Interviewer: The target is the addiction module toxin RelE: MKYEIIITEPFGRKLKKLRKKYPNIKNDLSELLSDMESSGVSGVPIPGLYNKVFKIRAASSDMKRGKSGGYRVVCYADDKNCDIYLLTLYAKTKNENIPVRDIQAVLKELGLNIPDD

The starting nanobody, numbered sequentially along its chain, is: QVQLAETGGGLVQPGGARTLSCAASESGKRIHFFGWYRQAPGKPRELVAEIILGSDEFYGDSLKGRFTISRDNAANTVNLQMNNLAPEDTALYYCNALYTRSSQTYDYWGQGTQVTVSS

Folding the sequences together gives this model.
């Protein structure tokens, strides 16, 4: 059985903003969704989030930086229910990292379980 | 290879309501983005509402609160409930279905259904 992928409201807000700048982003995301549906999460764990939260690269057909830029998708893996929650999304246009604190705020907004501190 | 059939367009009075329906010829369980766009004469096509992965609803900026999108997986349809319609909502409304299968992305559009709000 494969994972079910859940689009969250915070993710949707980021997607809405990016759609104005990158008209082909939903095609690019559809490819990522297909890969995740068949293979699960293949991204890099984000330190300090107990191997529950991952950063995944999504290629961008609109970006001209040799496709090495692309988008970054942050997701939460609920292995017990075989669910993957898409938490946020950003374009990699410079060397920026999303702060763990911002990810924690999104998780709290959604009521998603991270081990108690 | 997905065919989309829109229904529910027509003439409506200001403040009125309409429900648009779009049926997909292939099972909608594999459709990643399923929803509605519109185009008024002389304007670019714009997102009205879209369901992602069968349950997550997204709306265009100017339409919040008046329009509701829903998906019926058994009937393989996506419906757009439009309330409090105004002349600015007059447009050709298009159903759209997008998905990726075997590393190929498919992007299908219906022929469109006209909604006209009398002034």
């Amino acid at each position: 059985m494969k994972y079910e992928i859940i689009i969250t409201e915070p993710f949707g807000r980021k997607l809405k903003k990016l759609r104005k700048k990158y008209p082909n982003i939903k095609n690019d995301l559809s490819e990522l969704l297909s890969d995740m549906e068949s293979s699960g999460v293949s991204g890099v764990p984000i330190p300090g989030l107990y191997n529950k939260v991952f950063k995944i690269r999504a290629a961008s057909s609109d970006m001209k930086r040799g496709k090495s830029g692309g988008y970054r998708v942050v997701c939460y893996a609920d292995d017990k229910n075989c669910d993957i929650y898409l938490l946020t999304l950003y374009a990699k246009t410079k060397n920026e990292n999303i702060p763990v604190r911002d990810i924690q705020a999104v998780l709290k907004e959604l009521g998603l379980n991270i081990p108690d501190d | 290879q997905v065919q989309l059939a829109e229904t529910g367009g027509g003439l409506v009075q200001p403040g009125g309501a309409r429900t648009l329906s779009c049926a997909a010829s292939e099972s909608g369980k594999r459709i990643h983005f399923f929803g509605w766009y519109r185009q008024a004469p002389g304007k670019p096509r714009e997102l009205v509402a879209e369901i992602i992965l069968g349950s997550d609803e997204f709306y265009g900026d100017s339409l919040k609160g008046r329009f509701t999108i829903s998906r019926d997986n058994a009937a393989n349809t996506v419906n757009l409930q439009m309330n409090n319609l105004a002349p600015e909502d007059t447009a050709l409304y298009y159903c759209n279905a997008l998905y990726t299968r075997s590393s190929q992305t498919y992007d299908y559009w219906g022929q469109g259904t006209q909604v006209t709000v009398s002034s």

Designer: All structures and effects on binding here are computed, and none has been tested by experiment.

Interviewer: The first trial is L53Y/F58N/L98T. In the binder's CDR2, L53 packs against target I5, I7 and L33, and F58 against I7 and G12. In CDR3, L98 rests on target K26 and N27.

Designer: The variant ranks far lower, with no reliable pose. All three replacements add polar groups, which probably suit the hydrophobic patch around target I7 poorly.

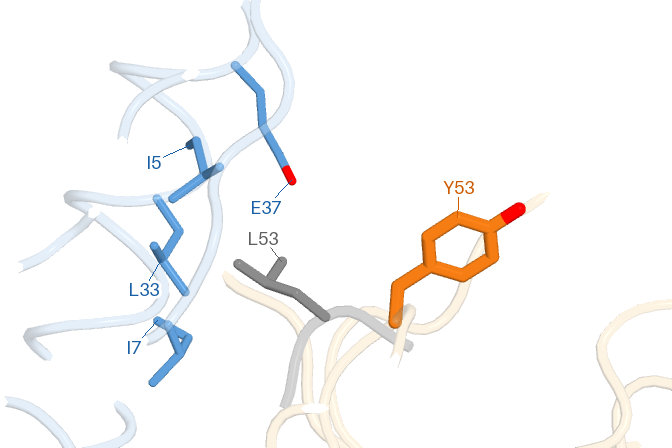
L53Y beside target I5, I7, L33 and E37, with the old side chain gray, the new one orange and target residues blue. Dashes in these pictures mark polar contacts in a single prediction; the text follows the consensus of the predictions, so the two can differ.

Interviewer: What about F33Q/E50Q/L53M? Binder F33, in CDR1, lies against target K26 and S30, while E50 forms salt bridges with R19 and K26.

Designer: Predicted affinity is far lower, and the binding position is uncertain. Neutralizing E50 beside two positive side chains is plausibly costly, though either other replacement could contribute.

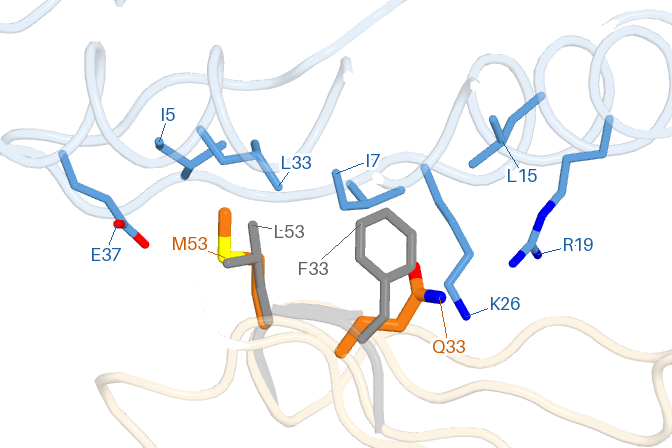
L53M and F33Q near target I5, I7, R19, K26 and L33.

Interviewer: Next is L98V/S103K, in CDR3. L98 contacts target K26 and N27; S103 has no steady partner.

Designer: The modelled interface improves, making this the running best. V98 keeps both contacts, and K103 finds no lasting one. Binder D107 now hydrogen-bonds to target N27 and packs against it, so the smaller valine may let the loop settle differently.

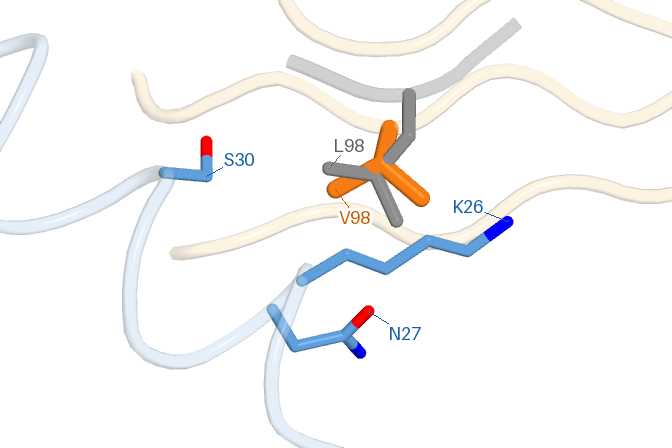
L98V with target K26, N27 and S30.

Interviewer: From there, L53A/N96H/D107W? L53 sits on the hydrophobic patch, while binder N96 and D107 hydrogen-bond to target K26 and N27 respectively.

Designer: This is less likely to bind, by the model, and the pose shifts. H96 still bonds to target K26 and W107 lies against K26 and S30, but A53 only grazes I7, T8 and E9. Alanine may be too small to anchor CDR2.

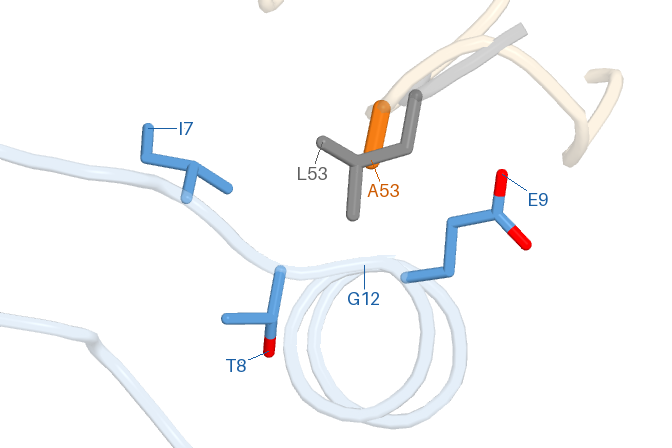
L53A with target I7, T8, E9 and G12.

Interviewer: And L53N/Y99R? L53 contacts target I5, I7 and L33, whereas binder Y99 just brushes S30.

Designer: The calculation strongly disfavors it and settles on no convincing pose. An amide among those hydrophobic side chains is a likely liability, although the arginine's effect cannot be separated.

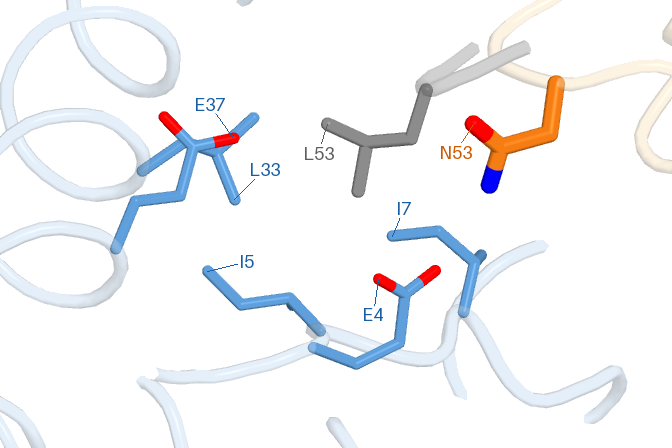
L53N near target I5, I7, L33 and E37.

Interviewer: Consider H32Y/T100V/D107N. Binder H32 hydrogen-bonds to target S30 and E37 and packs along that helix. T100 bonds to S30 and the E31 backbone, and D107 to N27.

Designer: It ranks lower. Y32 keeps the packing and the bond to target E37, V100 rests on S30 and S34, and N107 still bonds to N27. The hydrogen bonds to S30 disappear, as does the charge at binder position 107; either loss might matter.

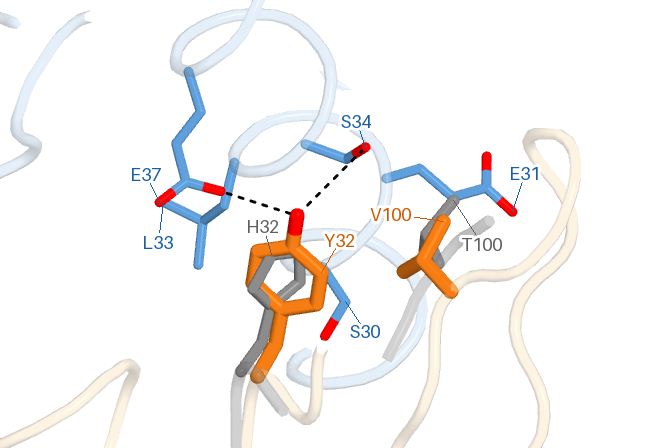
H32Y and T100V with target S30, E31, L33, S34 and E37.

Interviewer: How does F33V/D56M/N96W fare? F33 and N96 both meet target K26, and D56, in CDR2, touches I7.

Designer: Predicted affinity drops sharply, with no dependable pose. Shrinking the ring while swapping an amide for bulky tryptophan probably disrupts the site that holds target K26.

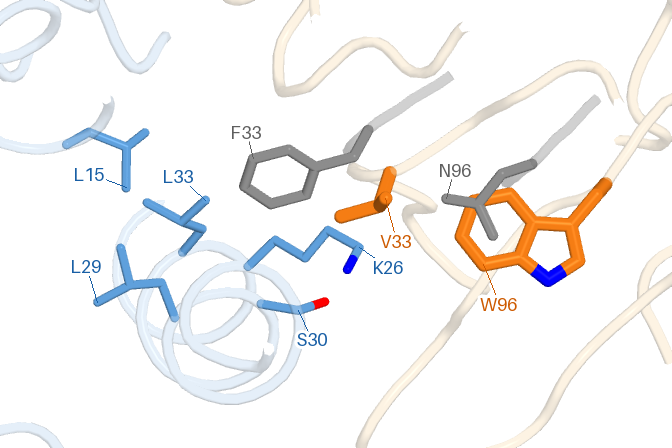
F33V and N96W near target L15, K26, L29, S30 and L33.

Interviewer: Then F33L/F58L/T100N. F33 packs against target K26 and S30, F58 against G12, and T100 bonds to S30 and E31.

Designer: This ranks far below the running best, and the model cannot place it with confidence. Leucine stays hydrophobic but may not reproduce the flat faces of the two rings. The asparagine could also contribute.

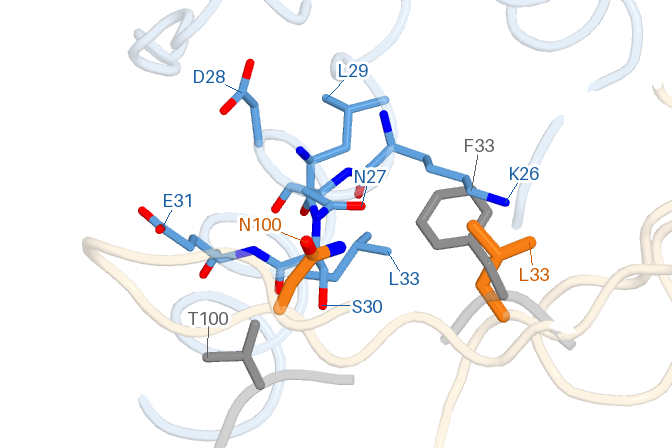
T100N and F33L near target K26, N27, S30, E31 and L33.

Interviewer: What of D56F/T100V/Q104R? D56 touches target I7, T100 has its bonds to S30 and E31, and Q104 lacks a steady contact.

Designer: Predicted affinity is higher, and this becomes the running best. F56 spreads across target I7, T8, E9 and G12, V100 packs against S30 and S34, and R104 has no regular partner. Covering I7 with a ring instead of a carboxylate is a plausible gain, and T100's hydrogen bonds appear dispensable here.

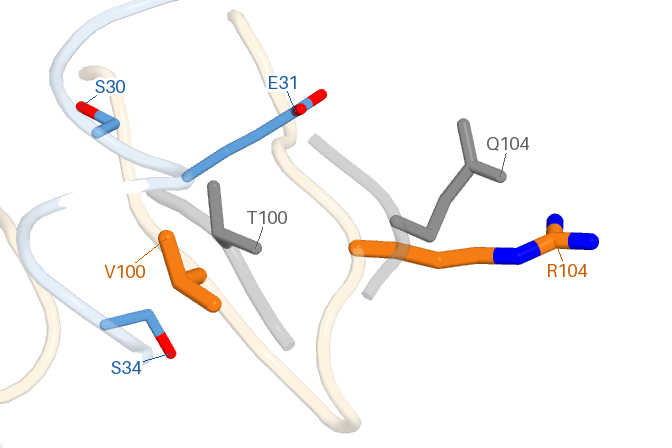
T100V and Q104R, with target S30, E31 and S34.

Interviewer: Now H32Y/L53I/T105A. H32 bonds to target S30 and E37, L53 contacts I5, I7 and L33, and T105, in CDR3, leans on N27.

Designer: The calculation favors it, so all three replacements carry forward. Y32 packs along the target helix and bonds to S34 and E37. I53 keeps the hydrophobic contacts and reaches E37. A105 touches N27 and E31, bonding to E31 through its backbone, perhaps because a smaller side chain allows a closer approach. With H32Y and T100V both accepted, D107N looks more suspect in their earlier combination.

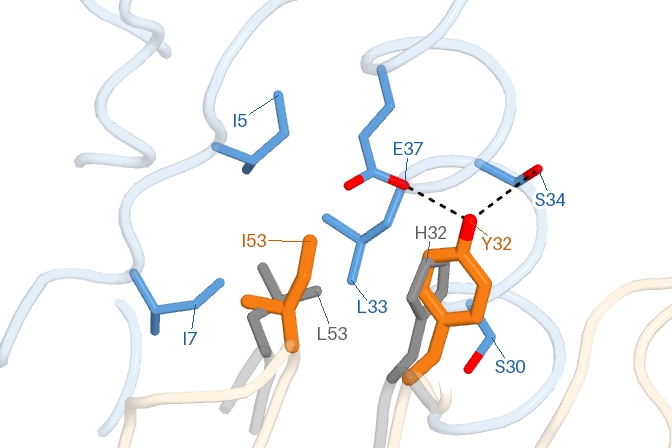
H32Y and L53I with target I5, I7, S30, L33, S34 and E37.

Interviewer: Next, Y32L/Y59R/N96E. Y32 spans target S30, L33, S34 and E37, the backbone of binder Y59 bonds to K16, and N96 bonds to K26.

Designer: The modelled interface deteriorates badly. E96 gains a salt bridge with target K26, but L32 touches only S30, and R59 holds no steady contact. The new charge pair apparently cannot offset those losses.

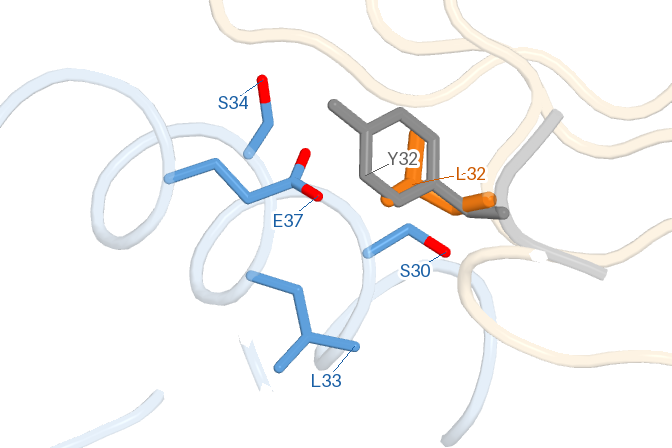
Y32L with target S30, L33, S34 and E37.

Interviewer: And V98L/S102N/K103R? V98 now only skims target K26, N27 and S30, S102 has no steady partner, and K103 grazes E31 and D35.

Designer: The ranking is essentially unchanged, so the running best stays. L98 packs against target K26 and N27, and R103 forms a salt bridge with D35, while binder I53 loses E37. The salt bridge may be too exposed to add much.

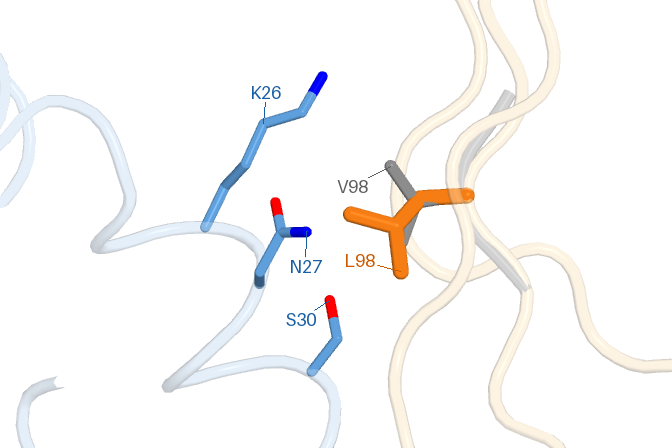
V98L with target K26, N27 and S30.

Interviewer: What happens with F33D/I52Y/V100K? F33 contacts target K26, I52 in CDR2 contacts I7, and V100 contacts S30 and S34.

Designer: It is far less likely to bind, by the model, which finds no trustworthy pose. Two charges enter packing positions and a large ring replaces isoleucine, so burying charge and crowding are both possible causes.

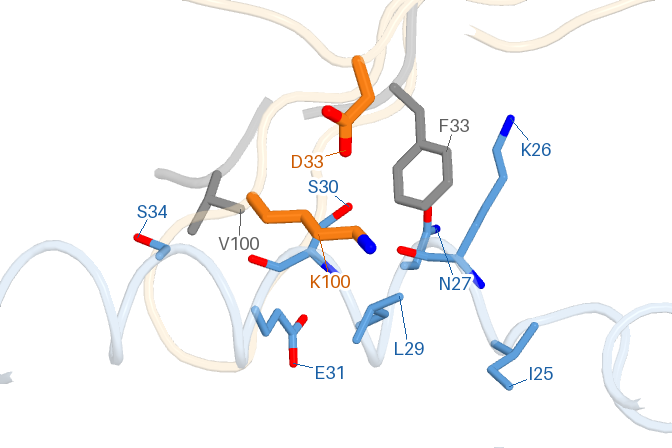
V100K and F33D near target K26, N27, S30, E31 and S34.

Interviewer: Take Y32L/F33L/F56Y. Y32 lies along the target helix from S30 to E37, F33 meets K26, and F56 covers I7, T8, E9 and G12.

Designer: Predicted affinity is much lower. L32 reaches only target S30 and S34, and Y56 only I7 and G12. L33 still touches target K26, but binder E50 loses its salt bridge to that lysine, suggesting that the CDR1 rings may also support neighboring contacts.

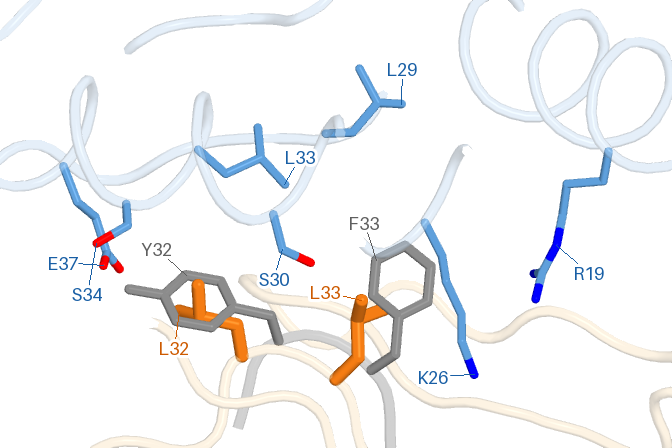
Y32L and F33L with target R19, K26, S30, L33, S34 and E37.

Interviewer: How about Y32R/F58Y/D107A? Y32 bonds to target S34 and E37, F58 now packs against L15, K16 and R19, and D107 bonds to N27.

Designer: The calculation disfavors it. R32 forms a salt bridge with target E37 but gives up L33 and S34. Y58 bonds to the K16 backbone but leaves L15, and A107 hardly reaches N27. The lost contacts seem to outweigh the new polar ones.

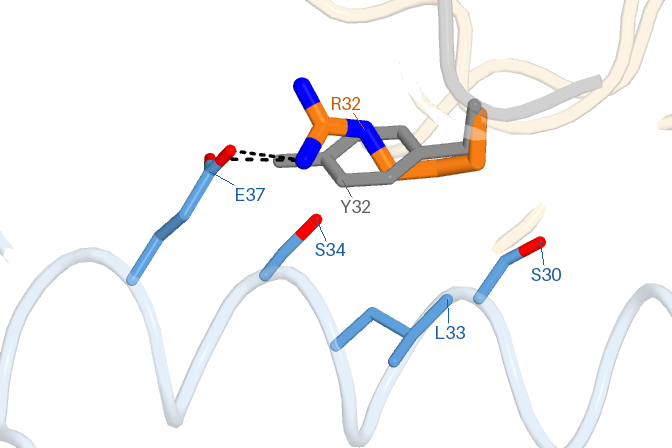
Y32R with target S30, L33, S34 and E37.

Interviewer: Then I52N/D107N, where I52 packs against target I7 and D107 bonds to N27?

Designer: The modelled interface deteriorates. N107 keeps its bond, but N52 scarcely meets target I7, and neighboring binder I53 loses I5, I7 and L33. A polar residue at position 52 may loosen that whole hydrophobic cluster.

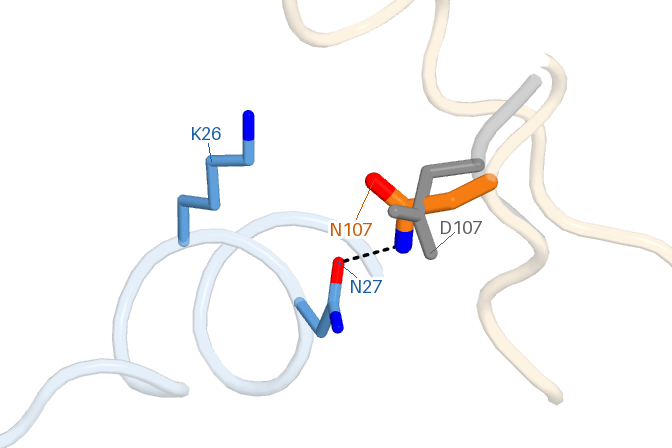
D107N with target K26 and N27.

Interviewer: And I52N/S102D? I52 rests on target I7, and S102 has no regular contact.

Designer: This ranks lower too. N52 again only brushes target I7, binder I53 loses that residue, and D102 finds no steady partner. Two similar results point toward I52N, though it never appears alone.

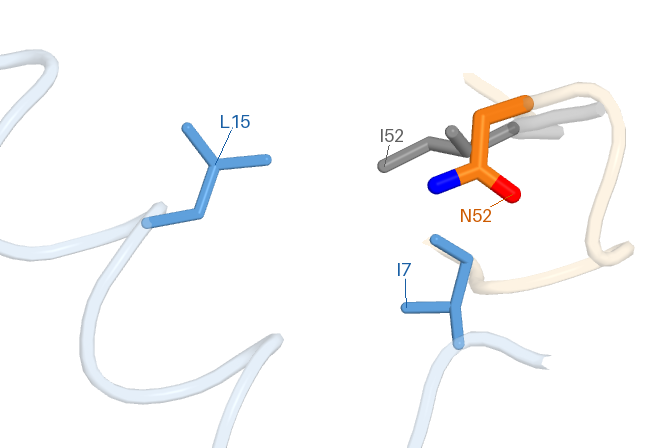
I52N with target I7 and L15.

Interviewer: What about E57A/V98I/S102N? Binder E57 and S102 have no steady contacts, and V98 lightly touches target K26, N27 and S30.

Designer: Predicted affinity stays about level, and nothing carries forward. I98 packs against target K26, A57 and N102 remain without partners, and binder I53 loses E37. Position 98 seems tolerant of similar aliphatic side chains.

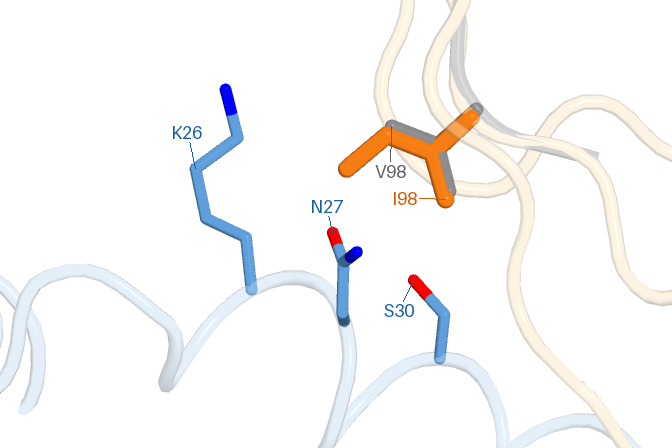
V98I with target K26, N27 and S30.

Interviewer: Consider Y32S/F33L/K103A. Y32 covers target S30, L33, S34 and E37, F33 contacts K26, and K103 grazes E31 and D35.

Designer: The variant ranks far lower and has no credible pose. Removing both CDR1 rings probably leaves too little surface against the target helix.

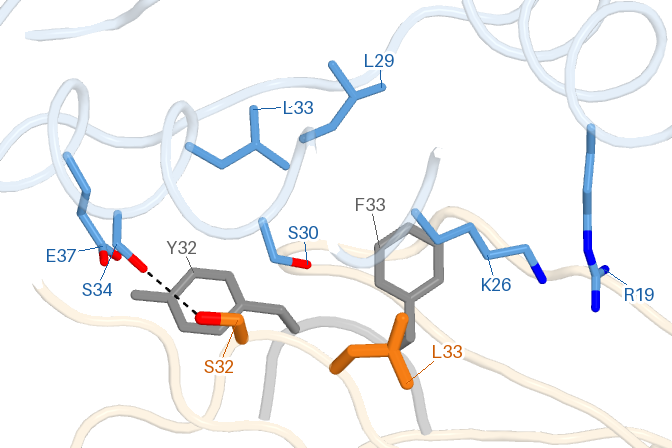
Y32S and F33L near target K26, S30, L33, S34 and E37.

Interviewer: Which design is best overall?

Designer: The one carrying H32Y/L53I/D56F/L98V/T100V/S103K/Q104R/T105A. It ranks far above the start and has a confidently predicted interface.

Its sequence is: QVQLAETGGGLVQPGGARTLSCAASESGKRIYFFGWYRQAPGKPRELVAEIIIGSFEFYGDSLKGRFTISRDNAANTVNLQMNNLAPEDTALYYCNAVYVRSKRAYDYWGQGTQVTVSS

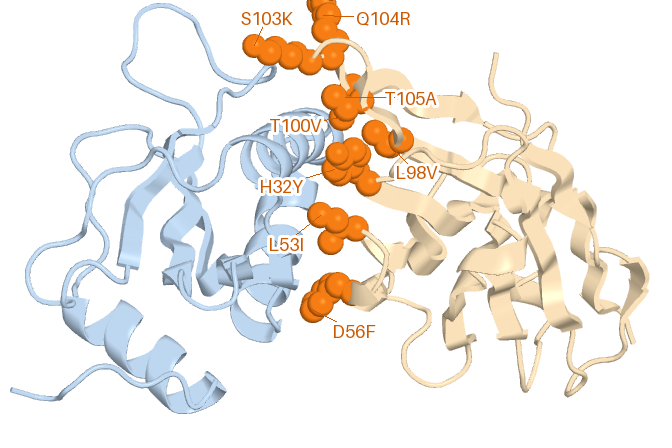
The final complex, with the target pale blue, the binder pale orange and side chains that differ from the start as orange spheres.

Interviewer: What does this target want from a binder?

Designer: The predictions favor hydrophobic cover for target I5, I7 and L33: branched aliphatic side chains at binder positions 52 and 53, with F56 alongside and F58 against target L15, K16 and R19. Along the helix from target K26 to E37, they favor aromatic Y32 and F33 in the binder, with small V100 and A105.

The favored design also answers the target's charges. Binder E50 and Y37 engage target R19 and K26, N96 bonds to K26, D61 pairs with K16 and K20, and R30 pairs with E37. Binder D107 bonds to target N27, and every variant replacing it ranks lower.

Since replacements come in groups, individual effects remain inferences. Still, the calculation argues against polar residues at binder positions 52 and 53, losing the rings at 32 and 33, and trading broad packing for a salt bridge.